Designing a minibinder for a MoaD/ThiS family protein

The target was a MoaD/ThiS family protein from a Chloroflexota bacterium.

Target sequence: MTPDVIATVRIRIRPYADFGRFFSAEPGQTCVVSIEEGATVGDLLEAHGIEASVRVTLGVNNQLAARETQLKDGDNLEVLAPMSGGSTQ

Starting minibinder: SPAAEARRIMRQTLRDIISNLSDFYEDPSPENRRRVVANLEVLRDQVEGYGRADLLEIVESMERAVYSPNAAYLVLRDAHKLLDALAVLDAAD

In silico complex, binder last:
């Protein structure tokens, strides 16, 4: 591994509800992961087994975010159950 | 048990809050904010009656957050913190 050659960012993740199982986090714990600079929230989620089709509500640094949101070093990511769970699929 | 029933009731109020937050996020009108605030007043009474300061602190955070610029997200996050805390108490019961 050569972090100086391949730039990475460190992301703090706090999953809620049952999302902790995707990050090997104890209930209520934050975990820290590294991912390539330029990666999106969606890239990070898929890397941890949360497929694009899984409905989630996402927060980055205390603000609502999307899977397309680009991650920066030191960002805090929160993964929550969807706010509007629509009555249709 | 009375404690489990109280937690069930708080959980129902939290579900109502989350539902009204969805409407508020889509349409941040004063009416939709008032609906969330009314839910928070009910929740506060329930949590005060339950008697745990740590749960009450979360409600107080929600009450402050509902007037912040990113209210829908912050109130939602606090609602999930409280739901997770109730789940821990359920498992300990």
């Amino acid at each position: 591994m050569t972090p100086d050659v391949i730039a990475t960012v460190r992301i703090r993740i706090r999953p809620y509800a049952d999302f902790g199982r995707f990050f090997s986090a104890e209930p209520g714990q934050t975990c820290v992961v590294s991912i390539e600079e330029g990666a999106t929230v969606g890239d990070l989620l898929e890397a941890h087994g949360i497929e694009a089709s899984v409905r989630v509500t996402l927060g980055v640094n205390n603000q609502l975010a999307a899977r397309e949101t680009q991650l920066k070093d030191g960002d805090n990511l929160e993964v929550l159950a969807p706010m509007s769970g629509g009555s249709t699929q | 048990s009375p404690a489990a029933e109280a937690r069930r009731i708080m959980r129902q109020t939290l579900r109502d809050i989350i539902s009204n937050l969805s409407d508020f996020y889509e349409d941040p009108s004063p009416e939709n904010r008032r609906r969330v605030v009314a839910n928070l007043e009910v929740l506060r009474d329930q949590v005060e009656g339950y008697g745990r300061a740590d749960l009450l602190e979360i409600v107080e955070s929600m009450e402050r957050a509902v007037y912040s610029p990113n209210a829908a997200y912050l109130v939602l996050r606090d609602a999930h913190k409280l739901l997770d805390a109730l789940a821990v108490l359920d498992a300990a019961d």

None of these binders was made or assayed, and all structures and binding effects are computed predictions.

Trial 1, Leu76Gln/Lys81Ser/Asp84Leu in the binder's fourth helix, was predicted to diminish binding greatly. Leu76 had rested against target Thr57, Leu80 and Met83, Lys81 against target Tyr16, and Asp84 had hydrogen-bonded to the backbone of target Ala17. The variant could not be placed reliably. Making a greasy contact polar and removing a hydrogen-bonding group may both have hurt. The starting design remained the parent sequence, the best so far and the basis for further replacements.

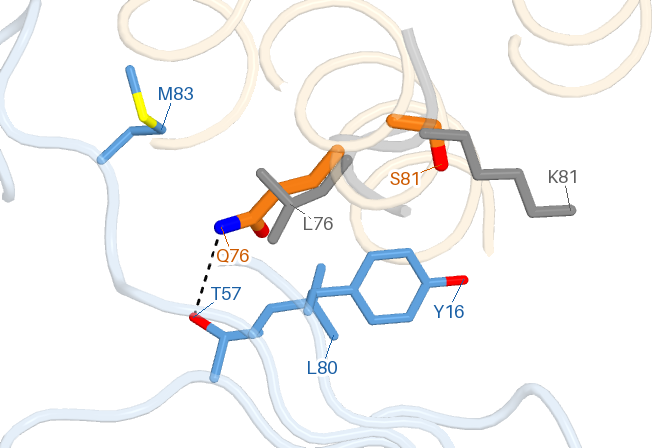
Leu76Gln and Lys81Ser near target Tyr16, Thr57, Leu80 and Met83, with old side chains in gray, new ones in orange and target residues in blue. Here and below, any dashes link polar atoms that lie close in one sampled model; only those that persist from model to model count as bonds in the text.

In trial 2, Leu76Ile/Arg77Asn/His80Leu, predicted binding was sharply reduced, again with no dependable binding geometry. Binder Arg77 had formed a salt bridge with target Glu78 and a hydrogen bond with target Asn62, while His80 lay against target Tyr16, Leu80 and Ala81. Asparagine is too short and neutral to imitate arginine, and leucine lacks histidine's flat ring.

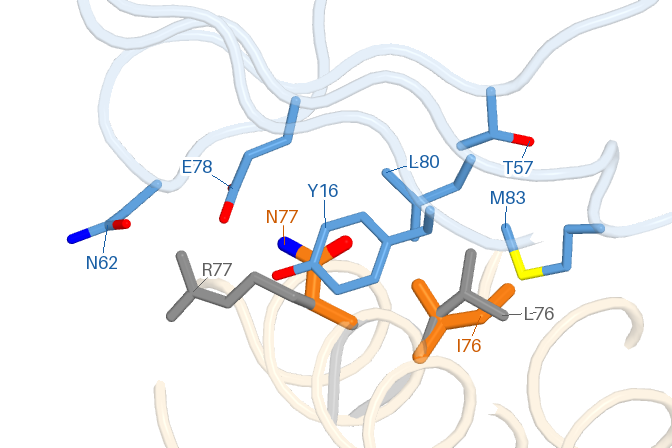
Arg77Asn and Leu76Ile, overlaid on the parent's pose, with target Tyr16, Thr57, Asn62, Glu78 and Leu80.

Trial 3 introduced Asn70Thr/Lys81Leu/Asp84Gln, which was predicted to destabilize the complex. Binder Thr70 preserved Asn70's hydrogen bond to the backbone of target Asn62. Leu81 still touched target Tyr16 and removed a positive charge near target Arg14. Gln84, however, only grazed the target, so the lost hydrogen bond to its Ala17 backbone was a plausible cause.

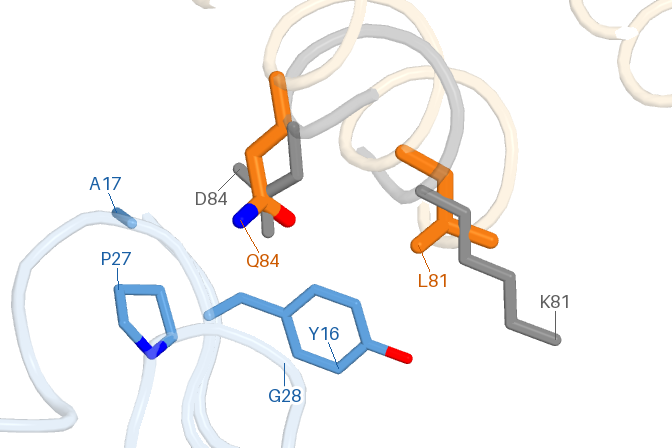
Asp84Gln and Lys81Leu beside target Tyr16, Ala17, Pro27 and Gly28.

Tyr73Leu/Leu76Asn/Arg77Gln, in trial 4, was predicted to diminish binding severely and left the binder's position uncertain. The ring of Tyr73 had covered target Gly59, Asn62, Gln63, Leu64 and Leu80, with a hydrogen bond to target Glu78. Glycine leaves room for a flat ring to lie close to a strand, a fit leucine probably could not reproduce. The binder also gave up its salt bridge at 77 and a hydrophobic side chain at 76.

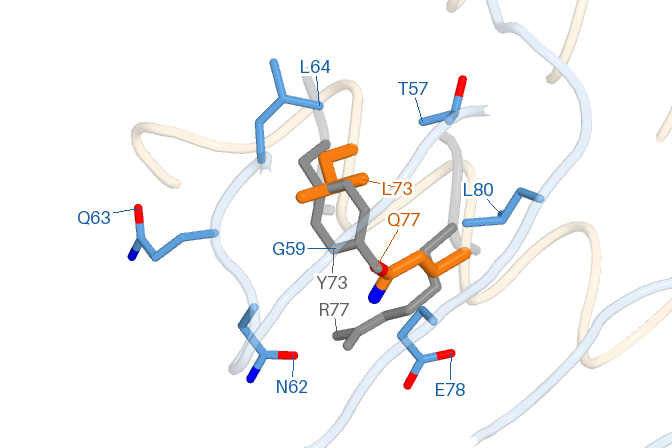
Tyr73Leu and Arg77Gln with target Gly59, Asn62, Leu64, Glu78 and Leu80.

For trial 5, Leu21Lys/Tyr73Gln/Lys81Ser, predicted binding was heavily reduced, and no trustworthy arrangement emerged. Binder Leu21 had only brushed target Met83, whereas Tyr73 was central to the interface. Exchanging that broad ring for a flexible amide seemed the likeliest cost.

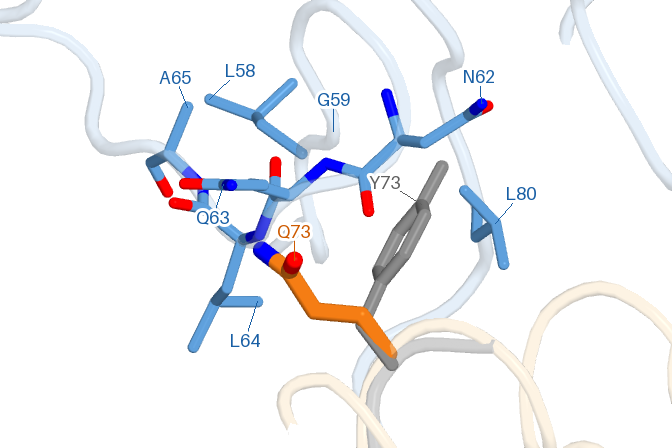
Tyr73Gln, superimposed on the parent's pose, near target Gly59, Asn62, Gln63, Leu64 and Leu80.

Trial 6 combined Val36Ile/Asn70Gly/Tyr73Phe and was predicted to diminish binding. Binder residue 36 made no lasting target contact before or after. Phe73 stayed over target Gly59 and Leu64 but could not hydrogen-bond to target Glu78, and Gly70 lost the bond to the target's Asn62 backbone. Either loss could have contributed, although the ring alone appeared able to occupy this site.

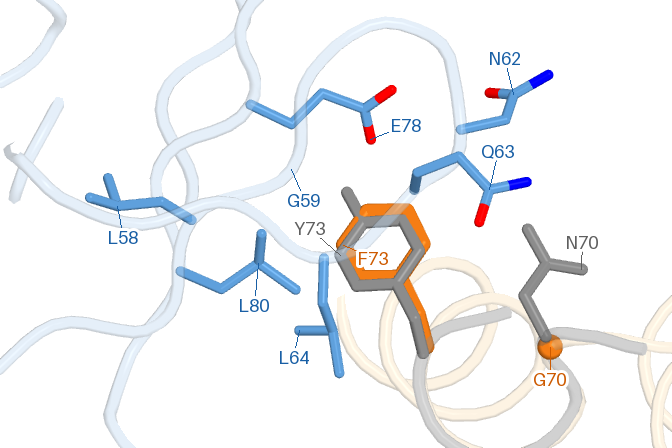
Tyr73Phe and Asn70Gly with target Gly59, Asn62, Gln63, Leu64 and Glu78.

With Leu21Gln/Ser22Asn/Asn70Trp in trial 7, predicted binding was reduced. Binder Gln21 lost a faint contact with target Met83, which Asn22 touched as serine had. Trp70 leaned on target Gln63 but lacked the hydrogen bond to the target's Asn62 backbone, suggesting that bulk in this binder loop was a poor substitute for a small polar group.

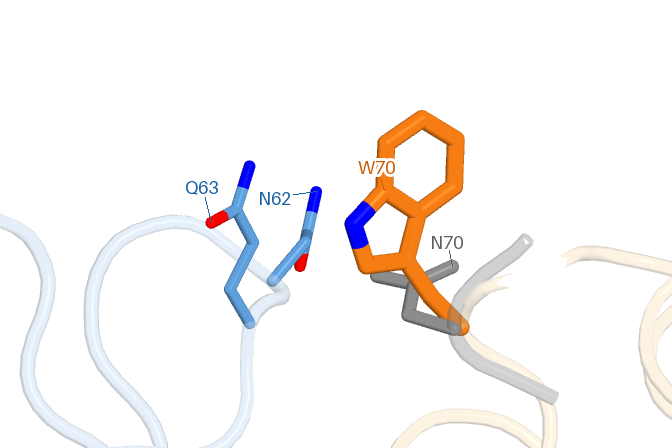
Asn70Trp next to target Asn62 and Gln63.

Trial 8, Leu21Met/Tyr73Glu/Leu76Thr, was predicted to destabilize the complex strongly, with no reliable placement. Binder Glu73 would bring a negative charge near target Glu78, where tyrosine had made a hydrogen bond. Thr76 would also offer less hydrophobic surface to target Leu80 and Met83.

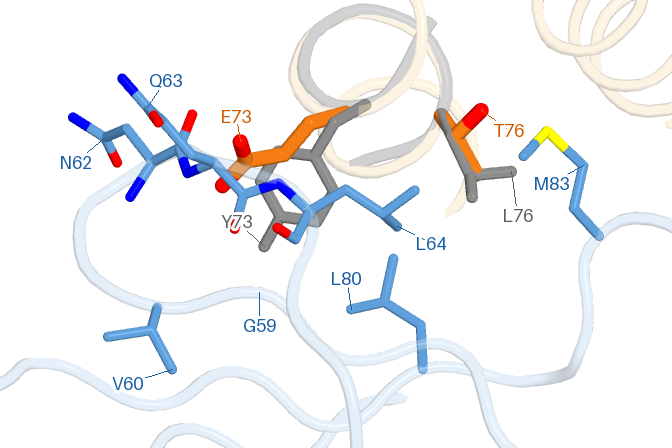
Tyr73Glu and Leu76Thr, laid over the parent's pose, with target Gly59, Asn62, Leu64, Leu80 and Met83.

Predicted binding was greatly reduced by Arg77Ser/His80Ile/Lys81Tyr in trial 9, and the modelled geometry was unreliable. All three original binder residues had touched target Tyr16. As in trial 2, the charge facing target Glu78 and the ring at binder position 80 were removed together, so their effects could not be separated.

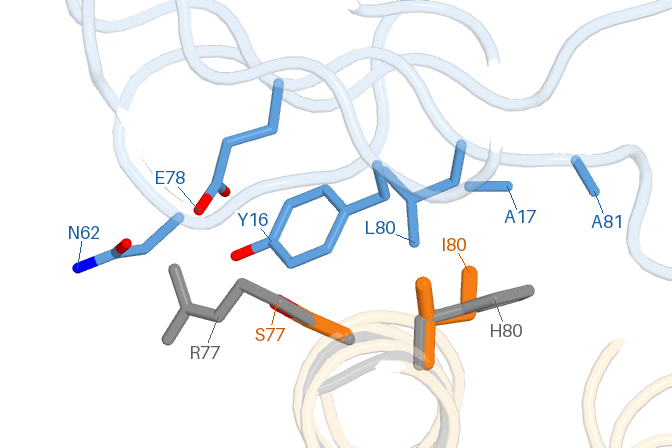
Arg77Ser and His80Ile, overlaid on the parent's pose, near target Tyr16, Asn62, Glu78, Leu80 and Ala81.

Trial 10 made Ser22His/Tyr73Asn/Leu76Met, and predicted binding was again much reduced, without a well-defined complex. Binder Ser22 and Leu76 had both met target Met83. Methionine kept position 76 hydrophobic, so suspicion fell mainly on Asn73, too small to cover the target surface around Gly59.

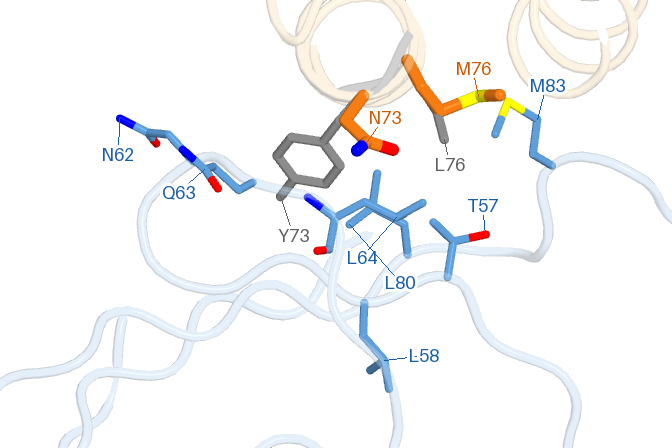
Tyr73Asn and Leu76Met, superimposed on the parent's pose, with target Thr57, Asn62, Leu64, Leu80 and Met83.

Ser22Met/Tyr25Phe/Tyr73Ser, in trial 11, was predicted to diminish binding drastically and gave no credible docked structure. Phe25 retained the ring with which the binder's first helix had touched target Leu64. Ser73 discarded its ring, probably leaving the target's Gly59 patch uncovered.

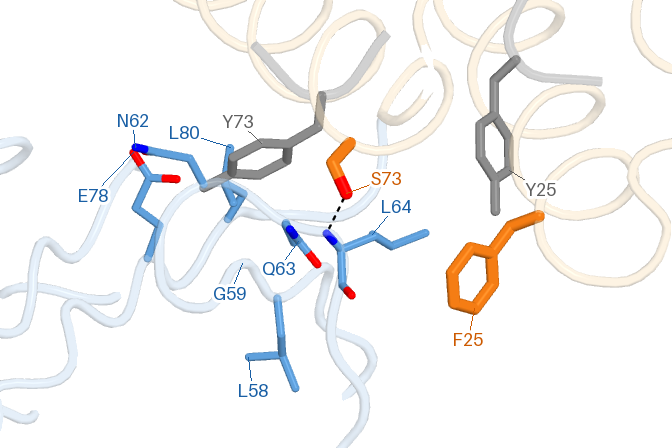
Tyr73Ser and Tyr25Phe with target Gly59, Asn62, Gln63, Leu64 and Leu80.

Trial 12, Leu21Glu/Asn70Leu/Arg77Met, was predicted to destabilize the complex severely, and the binder's placement was uncertain. Methionine has much of arginine's length but cannot form a salt bridge with target Glu78. Binder Leu70 also lacked a polar side chain for target Asn62. The starting design was still the parent sequence.

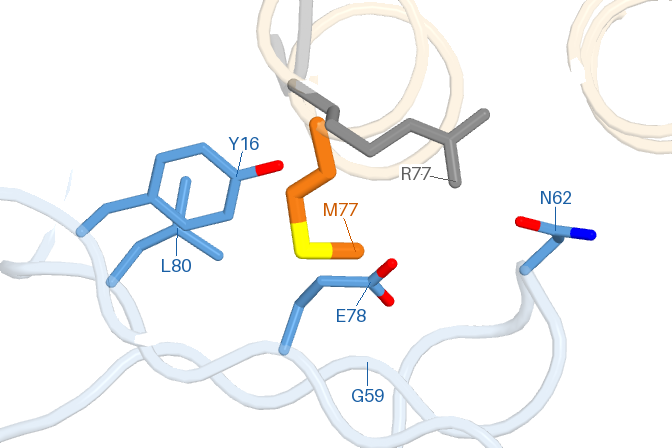
Arg77Met among target Tyr16, Gly59, Asn62, Glu78 and Leu80.

Trial 13, Tyr73Phe/Leu76Tyr/His80Phe, was predicted to boost binding greatly. Binder Tyr76 kept leucine's contacts with target Thr57, Leu80 and Met83, touched target Ala81, and hydrogen-bonded to the backbone of target Ala81 and Pro82. Tyrosine suits such a site because its ring covers hydrophobic surface while its hydroxyl reaches exposed backbone. Phe73 gave up the bond to target Glu78 and extended toward target Thr57 and Leu58, while Phe80 lay against target Tyr16, Ala17 and Leu80.

Nearby, binder Arg77 gained contact with target Leu80 and Asp84 formed a salt bridge with target Arg14, although Lys81 left target Tyr16. No replacement could be credited alone, but all three were carried into the new parent sequence.

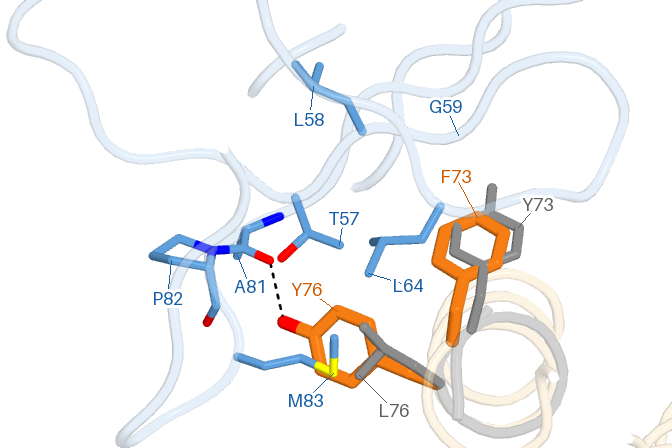
Tyr73Phe and Leu76Tyr with target Thr57, Gly59, Leu64, Ala81, Pro82 and Met83.

In trial 14, Tyr25Met/Leu74Ile/Tyr76Arg, predicted binding was far reduced relative to this parent. Binder Arg76 kept the backbone hydrogen bonds and the contact with target Met83, but lost target Thr57 and Leu80, suggesting that the ring's packing mattered too. Met25 touched target Met83 as Tyr25 had in the parent, while Ile74 drew back from target Asn62.

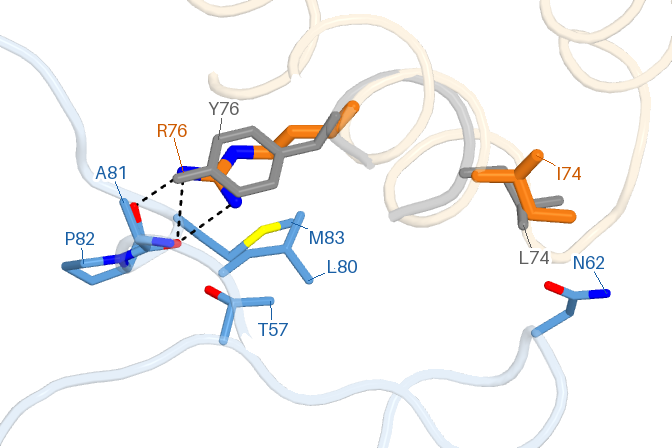
Tyr76Arg and Leu74Ile near target Thr57, Asn62, Leu80, Ala81, Pro82 and Met83.

Ser22Thr/Glu26Gln/Leu74Met, in trial 15, was predicted to diminish binding. Binder Thr22 gained a hydrogen bond to the backbone of target Met83, but Gln26 lost a marginal contact with target Ser84, and Met74 only skimmed target Asn62. Packing around the binder's aromatic residues also shifted. The contacts offered no single clear cause.

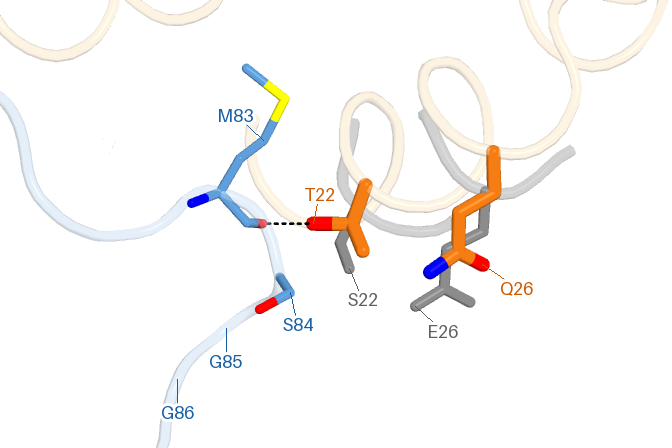
Ser22Thr and Glu26Gln beside target Met83, Ser84, Gly85 and Gly86.

Trial 16, Tyr25Asn/Phe73Pro/Arg77Glu, was predicted to destabilize the complex greatly and yielded no dependable structure. Binder Asn25 and Pro73 each removed an interface ring of the aromatic kind, and proline can distort a helix. Glu77 set a negative charge opposite target Glu78, presumably turning attraction into repulsion.

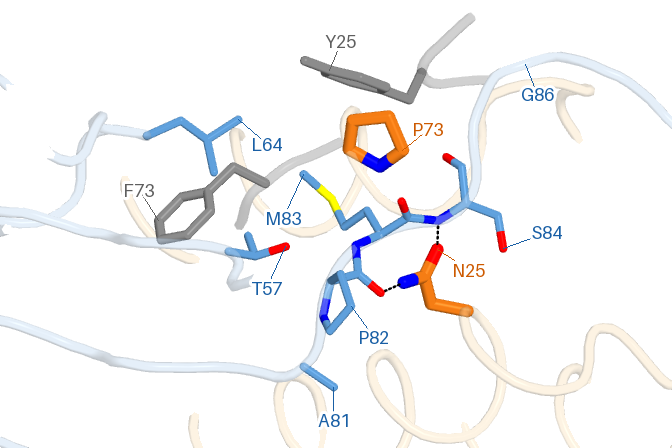
Phe73Pro and Tyr25Asn with target Thr57, Leu64, Ala81, Pro82 and Met83.

For Tyr76Gln/Arg77Lys/Phe80Gln in trial 17, predicted binding was strongly reduced. Binder Lys77 preserved the salt bridge to target Glu78, and Gln76 hydrogen-bonded to target Thr57 and the Ala81 backbone, though no longer to Pro82. Both Lys77 and Gln80 lost contact with target Leu80, and the salt bridge from binder Asp84 to target Arg14 disappeared. Polar contacts apparently could not make up for the missing rings.

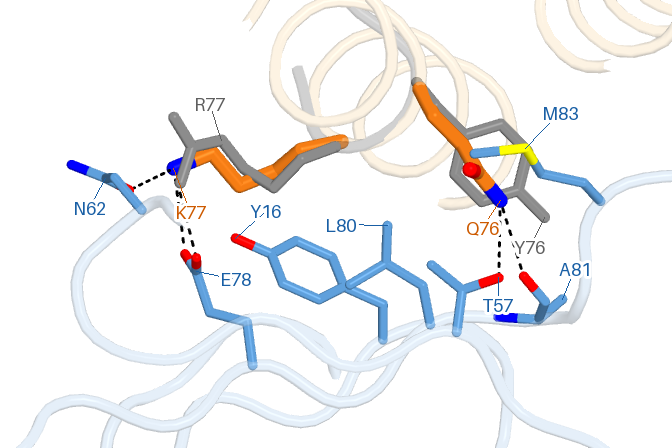
Tyr76Gln and Arg77Lys with target Thr57, Asn62, Glu78, Leu80, Ala81 and Met83.

Trial 18 introduced Ser22Thr/Phe73Tyr/Asp84Tyr, predicted to diminish binding greatly. Binder Tyr73 regained its hydrogen bond to target Glu78, and Thr22 merely brushed target Met83. Tyr84 rested on target Ala17 and Pro27 but forfeited both the Arg14 salt bridge and the Ala17 backbone bond, probably the larger cost. The design from trial 13 remained the parent sequence.

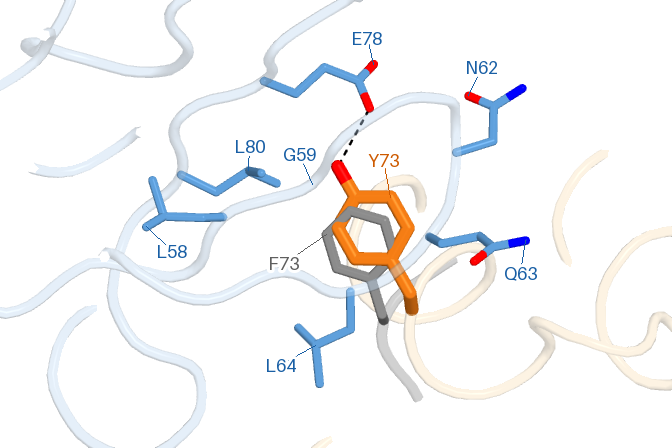
Phe73Tyr among target Gly59, Asn62, Gln63, Leu64, Glu78 and Leu80.

With Ser22Ala/Arg52Asp/Ala87Val in trial 19, predicted binding was improved. Binder Val87 reached target Pro27, which alanine had not, extending hydrophobic contact along the fourth helix. Ala22 stayed at the margin near target Met83, residue 52 had no persistent target contact in either form, and Tyr76 lost its packing against target Ala81. Val87 offered the most visible explanation but was not tested alone. All three replacements were kept.

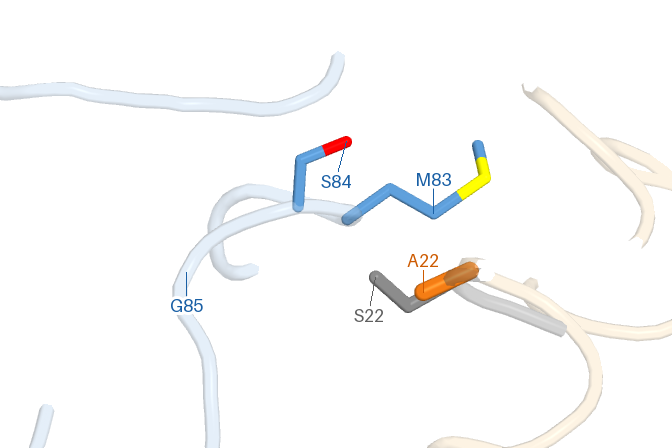
Ser22Ala near target Met83, Ser84 and Gly85.

The best design overall was that of trial 19, carrying Ser22Ala/Arg52Asp/Tyr73Phe/Leu76Tyr/His80Phe/Ala87Val. Its interface was modelled with confidence, and its predicted binding was greatly improved over the start.

Final sequence: SPAAEARRIMRQTLRDIISNLADFYEDPSPENRRRVVANLEVLRDQVEGYGDADLLEIVESMERAVYSPNAAFLVYRDAFKLLDALVVLDAAD

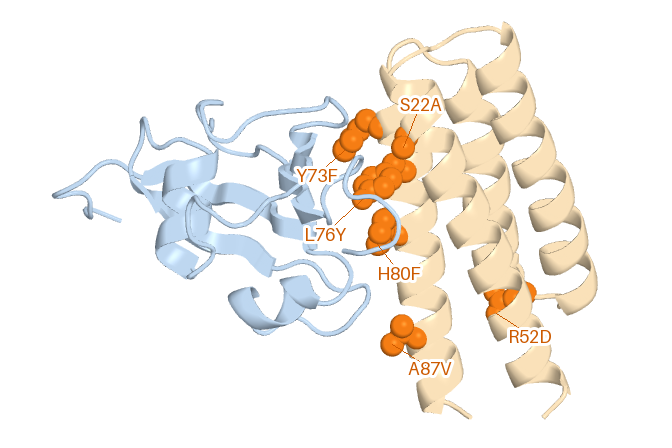
The whole final complex, with the target pale blue, the binder pale orange and side chains differing from the start as orange spheres.

For this target, the predictions favored an aromatic face on the binder's fourth helix: phenylalanine at 73 over target Gly59 and Leu64, tyrosine at 76 spanning target Thr57, Leu80 and Met83 and bonding to the Ala81 and Pro82 backbone, and phenylalanine at 80 against target Tyr16. Charges complemented these rings, with binder Arg77 paired to target Glu78 and Asp84 to target Arg14. At the edges, the preferred design had binder Asn70 and Leu74 at target Asn62, Tyr25 at target Leu64 and Met83, and valines at 87 and 88 against target Pro27.

The predictions argued against nonaromatic residues at 73, neutral or acidic ones at 77, trading the rings at 76 and 80 for flexible polar side chains, and giving up Asp84. Because replacements always came in groups, these preferences were inferences from recurring patterns.